Biochemist: The target is a GYD family protein: MKYICLMKFRKKPTREMISQNLEWIEKDKKMGVKIDAIYWTLGRYDAVVIFDAPDEKTAMRMGLERAENLSAETMVAIPAEEARRLVE

The starting nanobody, numbered sequentially along its chain: QVQLVESGGGLVQAGGSLRLSCAASGSISSIKLMGWYRQAPGKQRDFLAVIDKDGSANYADSVKGRFTISRDNAKNTAYLQMNSLKVEDTAVYYCAADDGSNNLGWYWGQGTQVTVSS

This is the structural model for those sequences.
């Protein structure tokens, strides 16, 4: 299942926070998560992550693990070509 | 650069077994994780199993007890033993490998077709 996550930093990211997130990414891969893209962004949000996860519980756990340092809005997403078939 | 080549797919009757192999070549020293995914027609690619260099494995709930992932580190090869196959297991099966040098890279094989007939 495809997910898009919009994130804001609750505080200025530190080297320690970045290292912790890299460790979580490795754990997530072992649970079947595939990260397609990560962008740090200007404007209202600070980062966007596009990923696949096996289920919604895995996607939720990723957000809960990071909640102290990041607020996250995680959306279930369907590729545009698949979504178009729903209205054909 | 890493190349993955799957083999062992084919046609099998329901209740049967298949063993898939995935040989890795190229710049393989950075690979930590190897895994298997599948894609049925009209569906997204689904996670099946992943195995670390130390043999630690994790499985999707849908295949626990029927599928077993293993690896031979000396041959840089991962295996997927599939037992008690069902028609719903019909898909293209993809080998995957983690690029241990960065957090975005996955290498993918070309896929091997598995068809389970009733």
């Amino acid at each position: 299942m495809k997910y898009i996550c919009l994130m804001k930093f609750r505080k200025k990211p530190t080297r320690e926070m970045i290292s912790q997130n890299l460790e979580w990414i490795e754990k997530d891969k072992k649970m079947g998560v595939k990260i397609d893209a990560i962008y740090w962004t200007l404007g209202r949000y600070d980062a966007v992550v596009i990923f696949d996860a096996p289920d919604e519980k895995t996607a939720m756990r990723m957000g809960l693990e990071r909640a102290e340092n990041l607020s996250a809005e995680t959306m279930v997403a369907i590729p545009a070509e698949e979504a178009r078939r729903l209205v054909e | 650069q890493v190349q993955l080549v799957e083999s062992g797919g084919g046609l099998v009757q329901a209740g049967g077994s298949l063993r898939l192999s995935c040989a890795a070549s190229g710049s393989i020293s950075s690979i930590k994780l190897m895994g298997w995914y599948r894609q049925a027609p009209g569906k997204q690619r689904d996670f099946l199993a992943v195995i670390d260099k130390d043999g630690s494995a994790n499985y999707a709930d849908s295949v626990k007890g029927r599928f077993t992932i293993s690896r031979d580190n000396a041959k840089n090869t991962a295996y997927l033993q599939m037992n008690s196959l069902k028609v719903e297991d019909t898909a293209v099966y993809y080998c995957a490998a983690d690029d241990g040098s960065n957090n975005l890279g996955w290498y993918w094989g070309q896929g091997t077709q598995v068809t389970v007939s009733s």

Every structure and effect on binding here is a computational prediction, not a measurement.

What's the verdict on N58D, in the binder's CDR2?

Structural biologist: Unfavourable, with weaker predicted binding. Neither version has a reliable placement on the target, so contacts can't explain it. The start remains the running best.

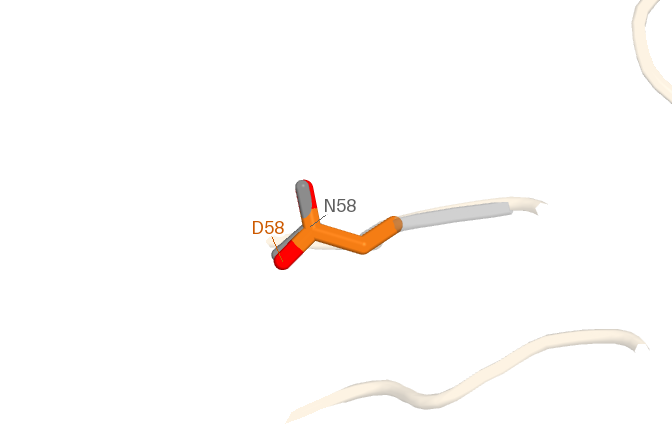
N58D, with the old binder laid onto the new pose and no target residue near enough to draw; close-ups show old side chains gray, new ones orange and target residues blue. These views use one predicted model apiece and draw its polar contacts as dashes; the description keeps to bonds found in a majority of the models.

Biochemist: Does V50A+A57P+N102D+G105Y give the target a stronger partner?

Structural biologist: Yes, a stronger one is predicted, and it becomes the running best. A defined pose emerges. In CDR2, A50 rests against target K30 and P57 grazes it. In CDR3, D102 meets target L22, while Y105 has no consistent contact. The smaller alanine may make room for the lysine, but no edit can be credited alone.

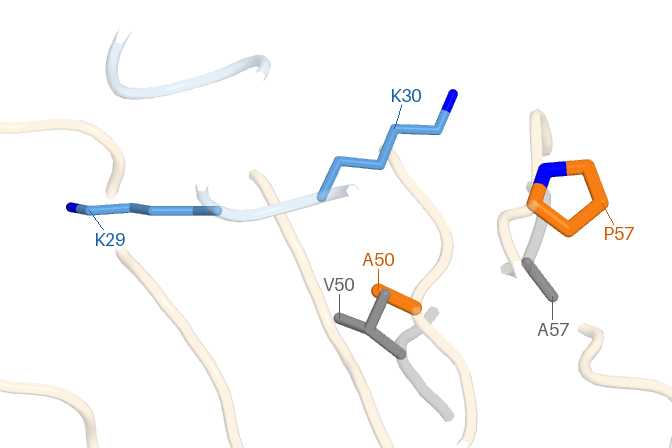
V50A and A57P beside target K29 and K30.

Biochemist: Gain, loss or no change from S56P+D98F?

Structural biologist: A large predicted loss. S56 in CDR2 hydrogen-bonds to target K30, and D98 in CDR3 forms a salt bridge with target K29. Proline lacks both a hydroxyl and a backbone NH, and phenylalanine has no charge. Either edit could explain why the variant finds no settled pose.

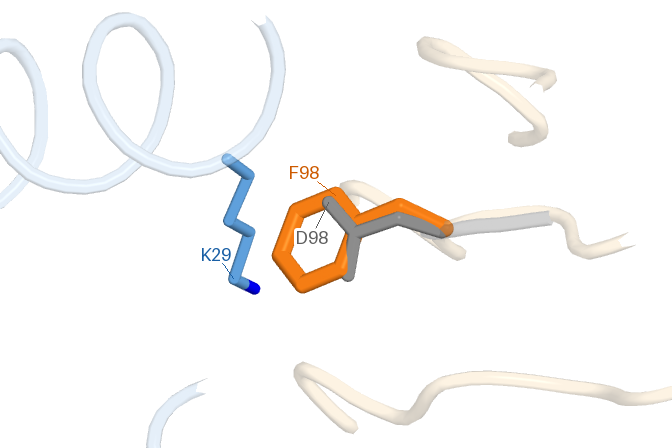
D98F laid onto the earlier pose, with target K29.

Biochemist: Rate L33W: helps, hurts or neutral?

Structural biologist: It hurts predicted binding badly. L33 in CDR1 lies against target K29 and K30, whose long carbon stems suit an aliphatic neighbour. With tryptophan the placement becomes uncertain, probably because the ring is too bulky.

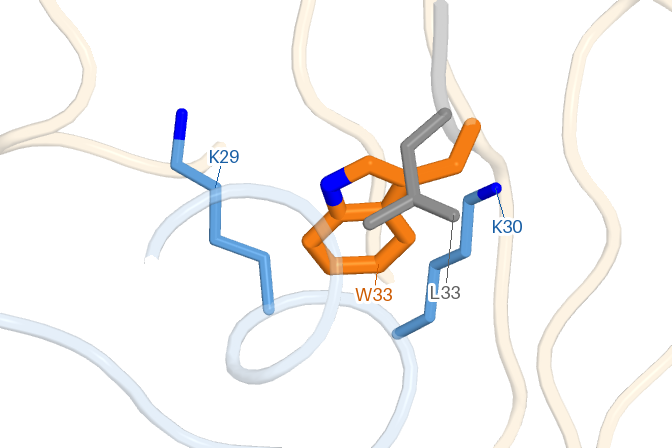
L33W with target K29 and K30.

Biochemist: N58E+D98V would impair recognition of the target. True?

Structural biologist: True, predicted recognition is severely impaired, with no dependable pose. N58 touches target K30 and M31 and hydrogen-bonds to the K30 backbone. Glutamate is longer and lacks the amide donor, while valine gives up D98's salt bridge. Their costs can't be separated.

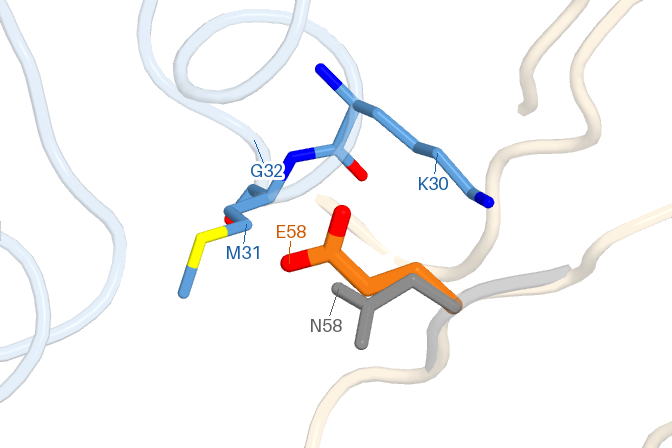
N58E laid onto the earlier pose, with target K30, M31 and G32.

Biochemist: Summarise the binding consequence of N103S.

Structural biologist: Enhanced binding is predicted, making this the running best. N103 in CDR3 only skims target K29, whereas S103 nestles against target I25 and makes a backbone hydrogen bond with K29. The smaller residue may let the loop sit closer, although binder D98 now approaches the like-charged target E26.

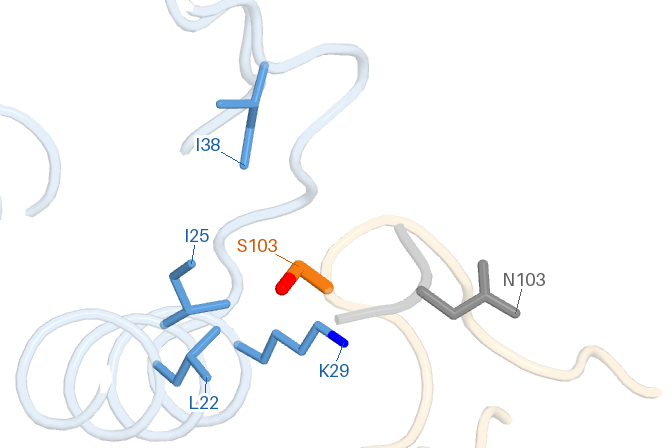
N103S among target L22, I25, K29 and I38.

Biochemist: What's the verdict on S56D+W106Y?

Structural biologist: Neutral: predicted binding is about the same, so neither edit is kept. D56 retains the backbone hydrogen bond to target K30 but loses serine's other one. Y106 in CDR3 preserves tryptophan's contact with target K29 and bonds to the backbone of target V33. Binder K32 gains a salt bridge with target E26, and D98 is no longer near that acid. The gains and losses may cancel.

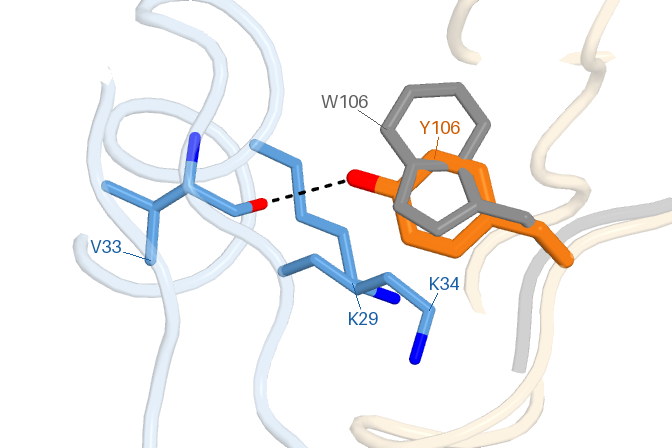
W106Y with target K29, V33 and K34.

Biochemist: Does N58V make a stronger partner than the running best?

Structural biologist: No, a much weaker one in the prediction, with no clear placement. Valine's side chain can't replace asparagine's hydrogen bond to the target K30 backbone. This edit stands alone, and aspartate and glutamate also appear in poorer variants, which suggests the amide matters.

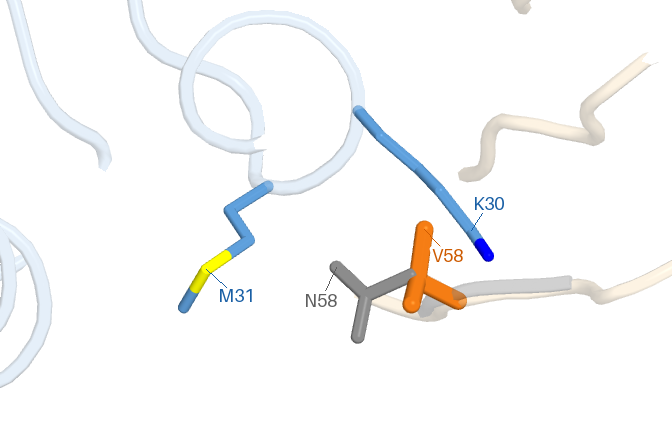
N58V laid onto the earlier pose, with target K30 and M31.

Biochemist: Gain, loss or no change from L33I+S103D+L104W+Y105W?

Structural biologist: A heavy predicted loss, and the pose is unresolved. Besides altering the lysine contacts of L33, this puts a charge at S103, next to hydrophobic target I25. It also enlarges L104, which fits against target I35, D36 and I38, and Y105, which brushes target K29. Crowding or the misplaced charge could be responsible.

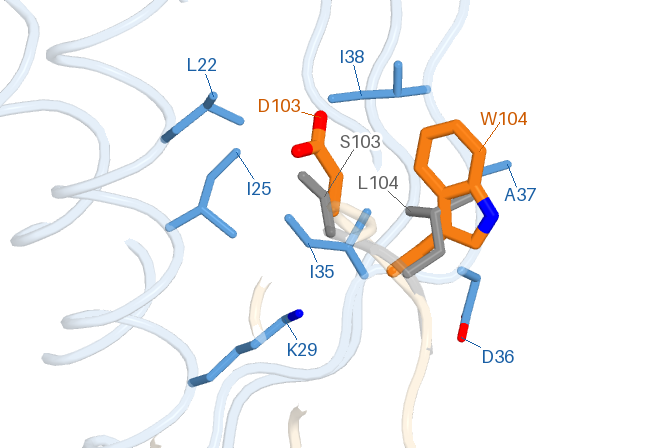
L104W and S103D near target I25, K29, I35, D36 and I38.

Biochemist: Does G100T+D102R help, hurt or make no difference?

Structural biologist: It hurts greatly in the prediction, leaving no convincing pose. G100 lightly touches target E26, and D102 makes a backbone hydrogen bond with target K29. Threonine may restrict the CDR3 turn, or arginine may be repelled by the lysine.

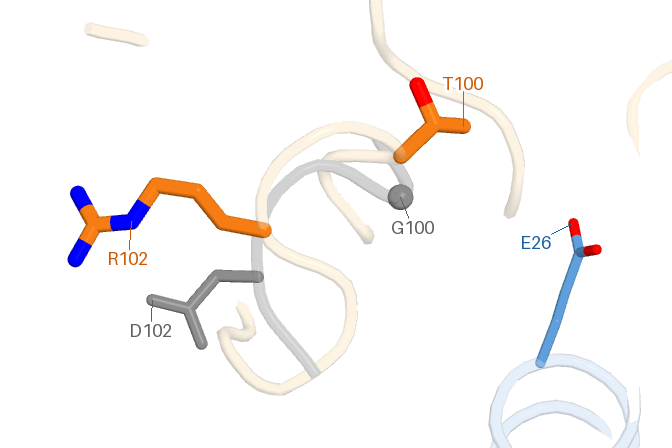
D102R and G100T with target E26.

Biochemist: S103M would impair recognition. True?

Structural biologist: Not true; predicted recognition stays steady, and serine is retained. Methionine reaches target L22 and I38 as well as I25, but the backbone hydrogen bond with K29 goes. Extra hydrophobic contact seems to offset that loss.

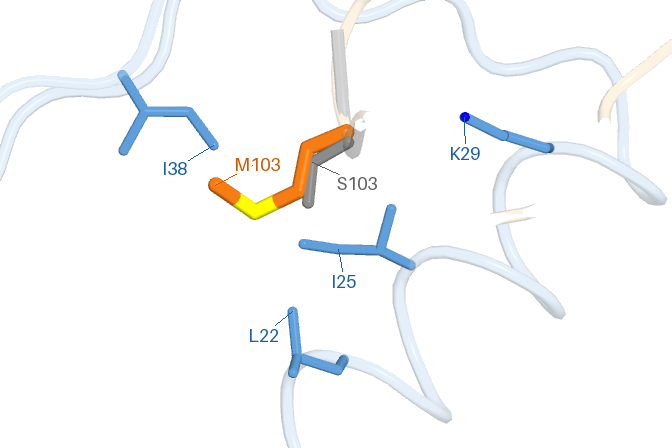
S103M among target L22, I25, K29 and I38.

Biochemist: What does N58V+G100K+L104V+Y105E do to binding?

Structural biologist: Predicted binding is reduced, and the nanobody sits differently. V58 leaves target K30 for K57 and L64. V104 trades the target's I35, D36 and I38 for K8 and a backbone hydrogen bond with R10. E105 just reaches that arginine, and K100 has no regular partner. Losing the N58 amide and shortening L104 may both undermine the earlier site.

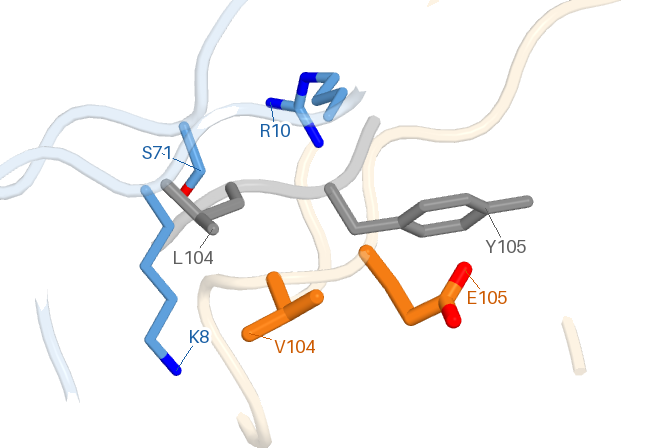
L104V and Y105E with target K8, R10 and S71, the old binder laid onto the new pose.

Biochemist: And the verdict on A50G+S56W+G100S+Y105R?

Structural biologist: Strongly unfavourable for predicted binding, with no trustworthy placement. Around target K30, glycine removes A50's methyl and tryptophan replaces the small, hydrogen-bonding S56. The other edits alter slight contacts with target E26 and K29. Disrupting K30's surroundings is a plausible cause, though not an isolated one.

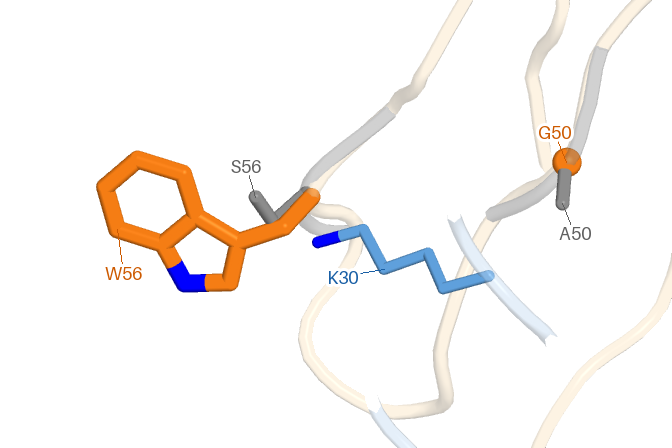
S56W and A50G laid onto the earlier pose, with target K30.

Biochemist: Does P57Y give the target a stronger partner?

Structural biologist: No, a weaker one is expected. Proline hardly touches target K30, and tyrosine finds no lasting contact. Yet binder S56 and N58 each lose a hydrogen bond to K30 that involves backbone. Proline's rigid ring probably holds its neighbours in position.

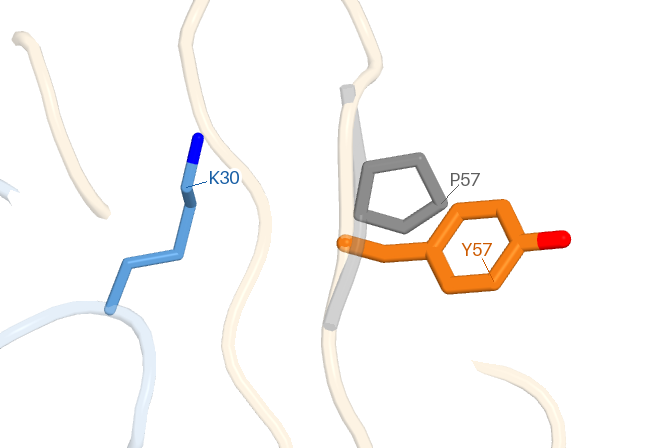
P57Y with target K30.

Biochemist: Gain, loss or no change from P57T+S103N?

Structural biologist: A steep predicted loss, with the pose no longer defined. Threonine removes the likely CDR2 brace, and asparagine undoes the edit that brought contact with target I25 and the backbone bond with K29. Both may contribute.

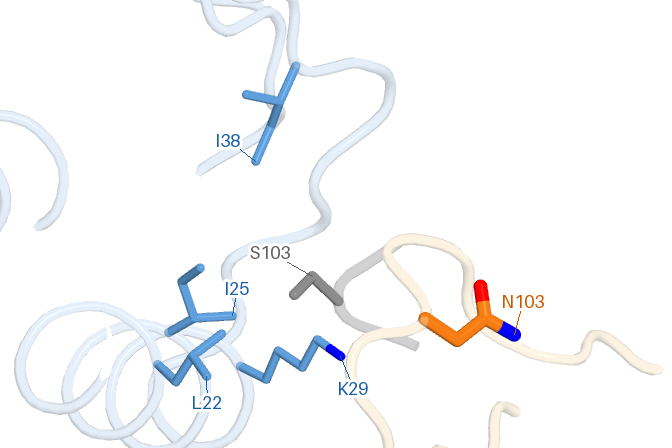
S103N among target L22, I25, K29 and I38.

Biochemist: Rate L33V+S56D: helps, hurts or neutral?

Structural biologist: It helps predicted binding greatly and becomes the running best. Binder V33 contacts target E26 and K30, where leucine touched K29 and K30. D56 keeps only the backbone hydrogen bond to K30, though its charge should suit a lysine.

Binder K32 now meets target E26, and framework Y37 bonds to the backbone of target G32. Binder L104 shifts from target I35 to I25, while S103 loses I25 and D102 loses its bond with K29. The smaller valine may allow closer seating. S56D was part of a neutral variant earlier, which points toward L33V, but neither is tested alone.

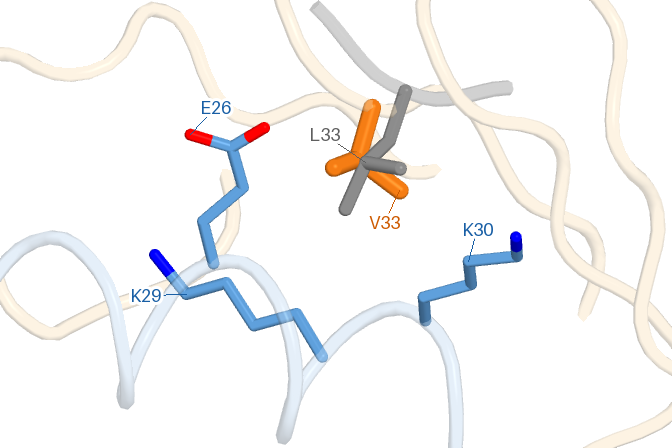
L33V with target E26, K29 and K30.

Biochemist: Which design is best overall?

Structural biologist: That variant, carrying L33V+V50A+S56D+A57P+N102D+N103S+G105Y. Its predicted binding is far better than the start's, though the interface is only moderately certain.

Its sequence: QVQLVESGGGLVQAGGSLRLSCAASGSISSIKVMGWYRQAPGKQRDFLAAIDKDGDPNYADSVKGRFTISRDNAKNTAYLQMNSLKVEDTAVYYCAADDGSDSLYWYWGQGTQVTVSS

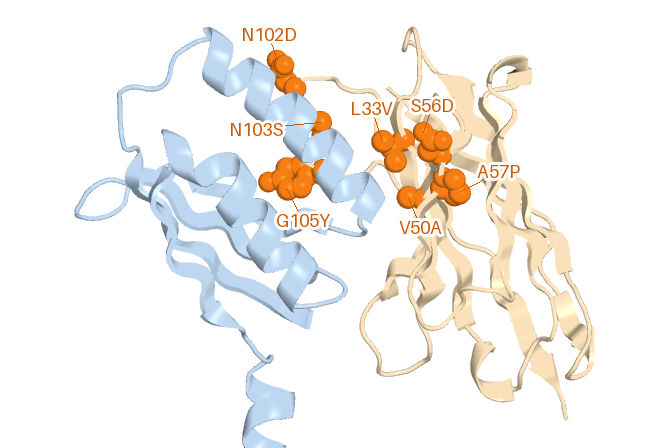
The final complex, target pale blue and binder pale orange, with side chains that differ from the start as orange spheres.

Biochemist: What does this target want from a binder?

Structural biologist: The predictions favor enclosing the target's helical K29 and K30, with binder acids D98 and D52 forming their respective salt bridges. Around K30 they favor small aliphatic residues at binder 33 and 50, a compact polar residue at 56, proline at 57 and asparagine at 58.

In CDR3, serine or methionine suits 103, and L104 covers target I25 and I38. Aromatic Y105 and W106 contact target I35 and K34 respectively. Framework Y37, F47 and W108 extend the interface across target M31, G32 and K34.

The predictions argue against bulk at binder 33 and against replacing P57 or N58. Less certainly, since the evidence comes from combined edits, they disfavor removing D98's charge, putting arginine at 102 or changing the size of L104.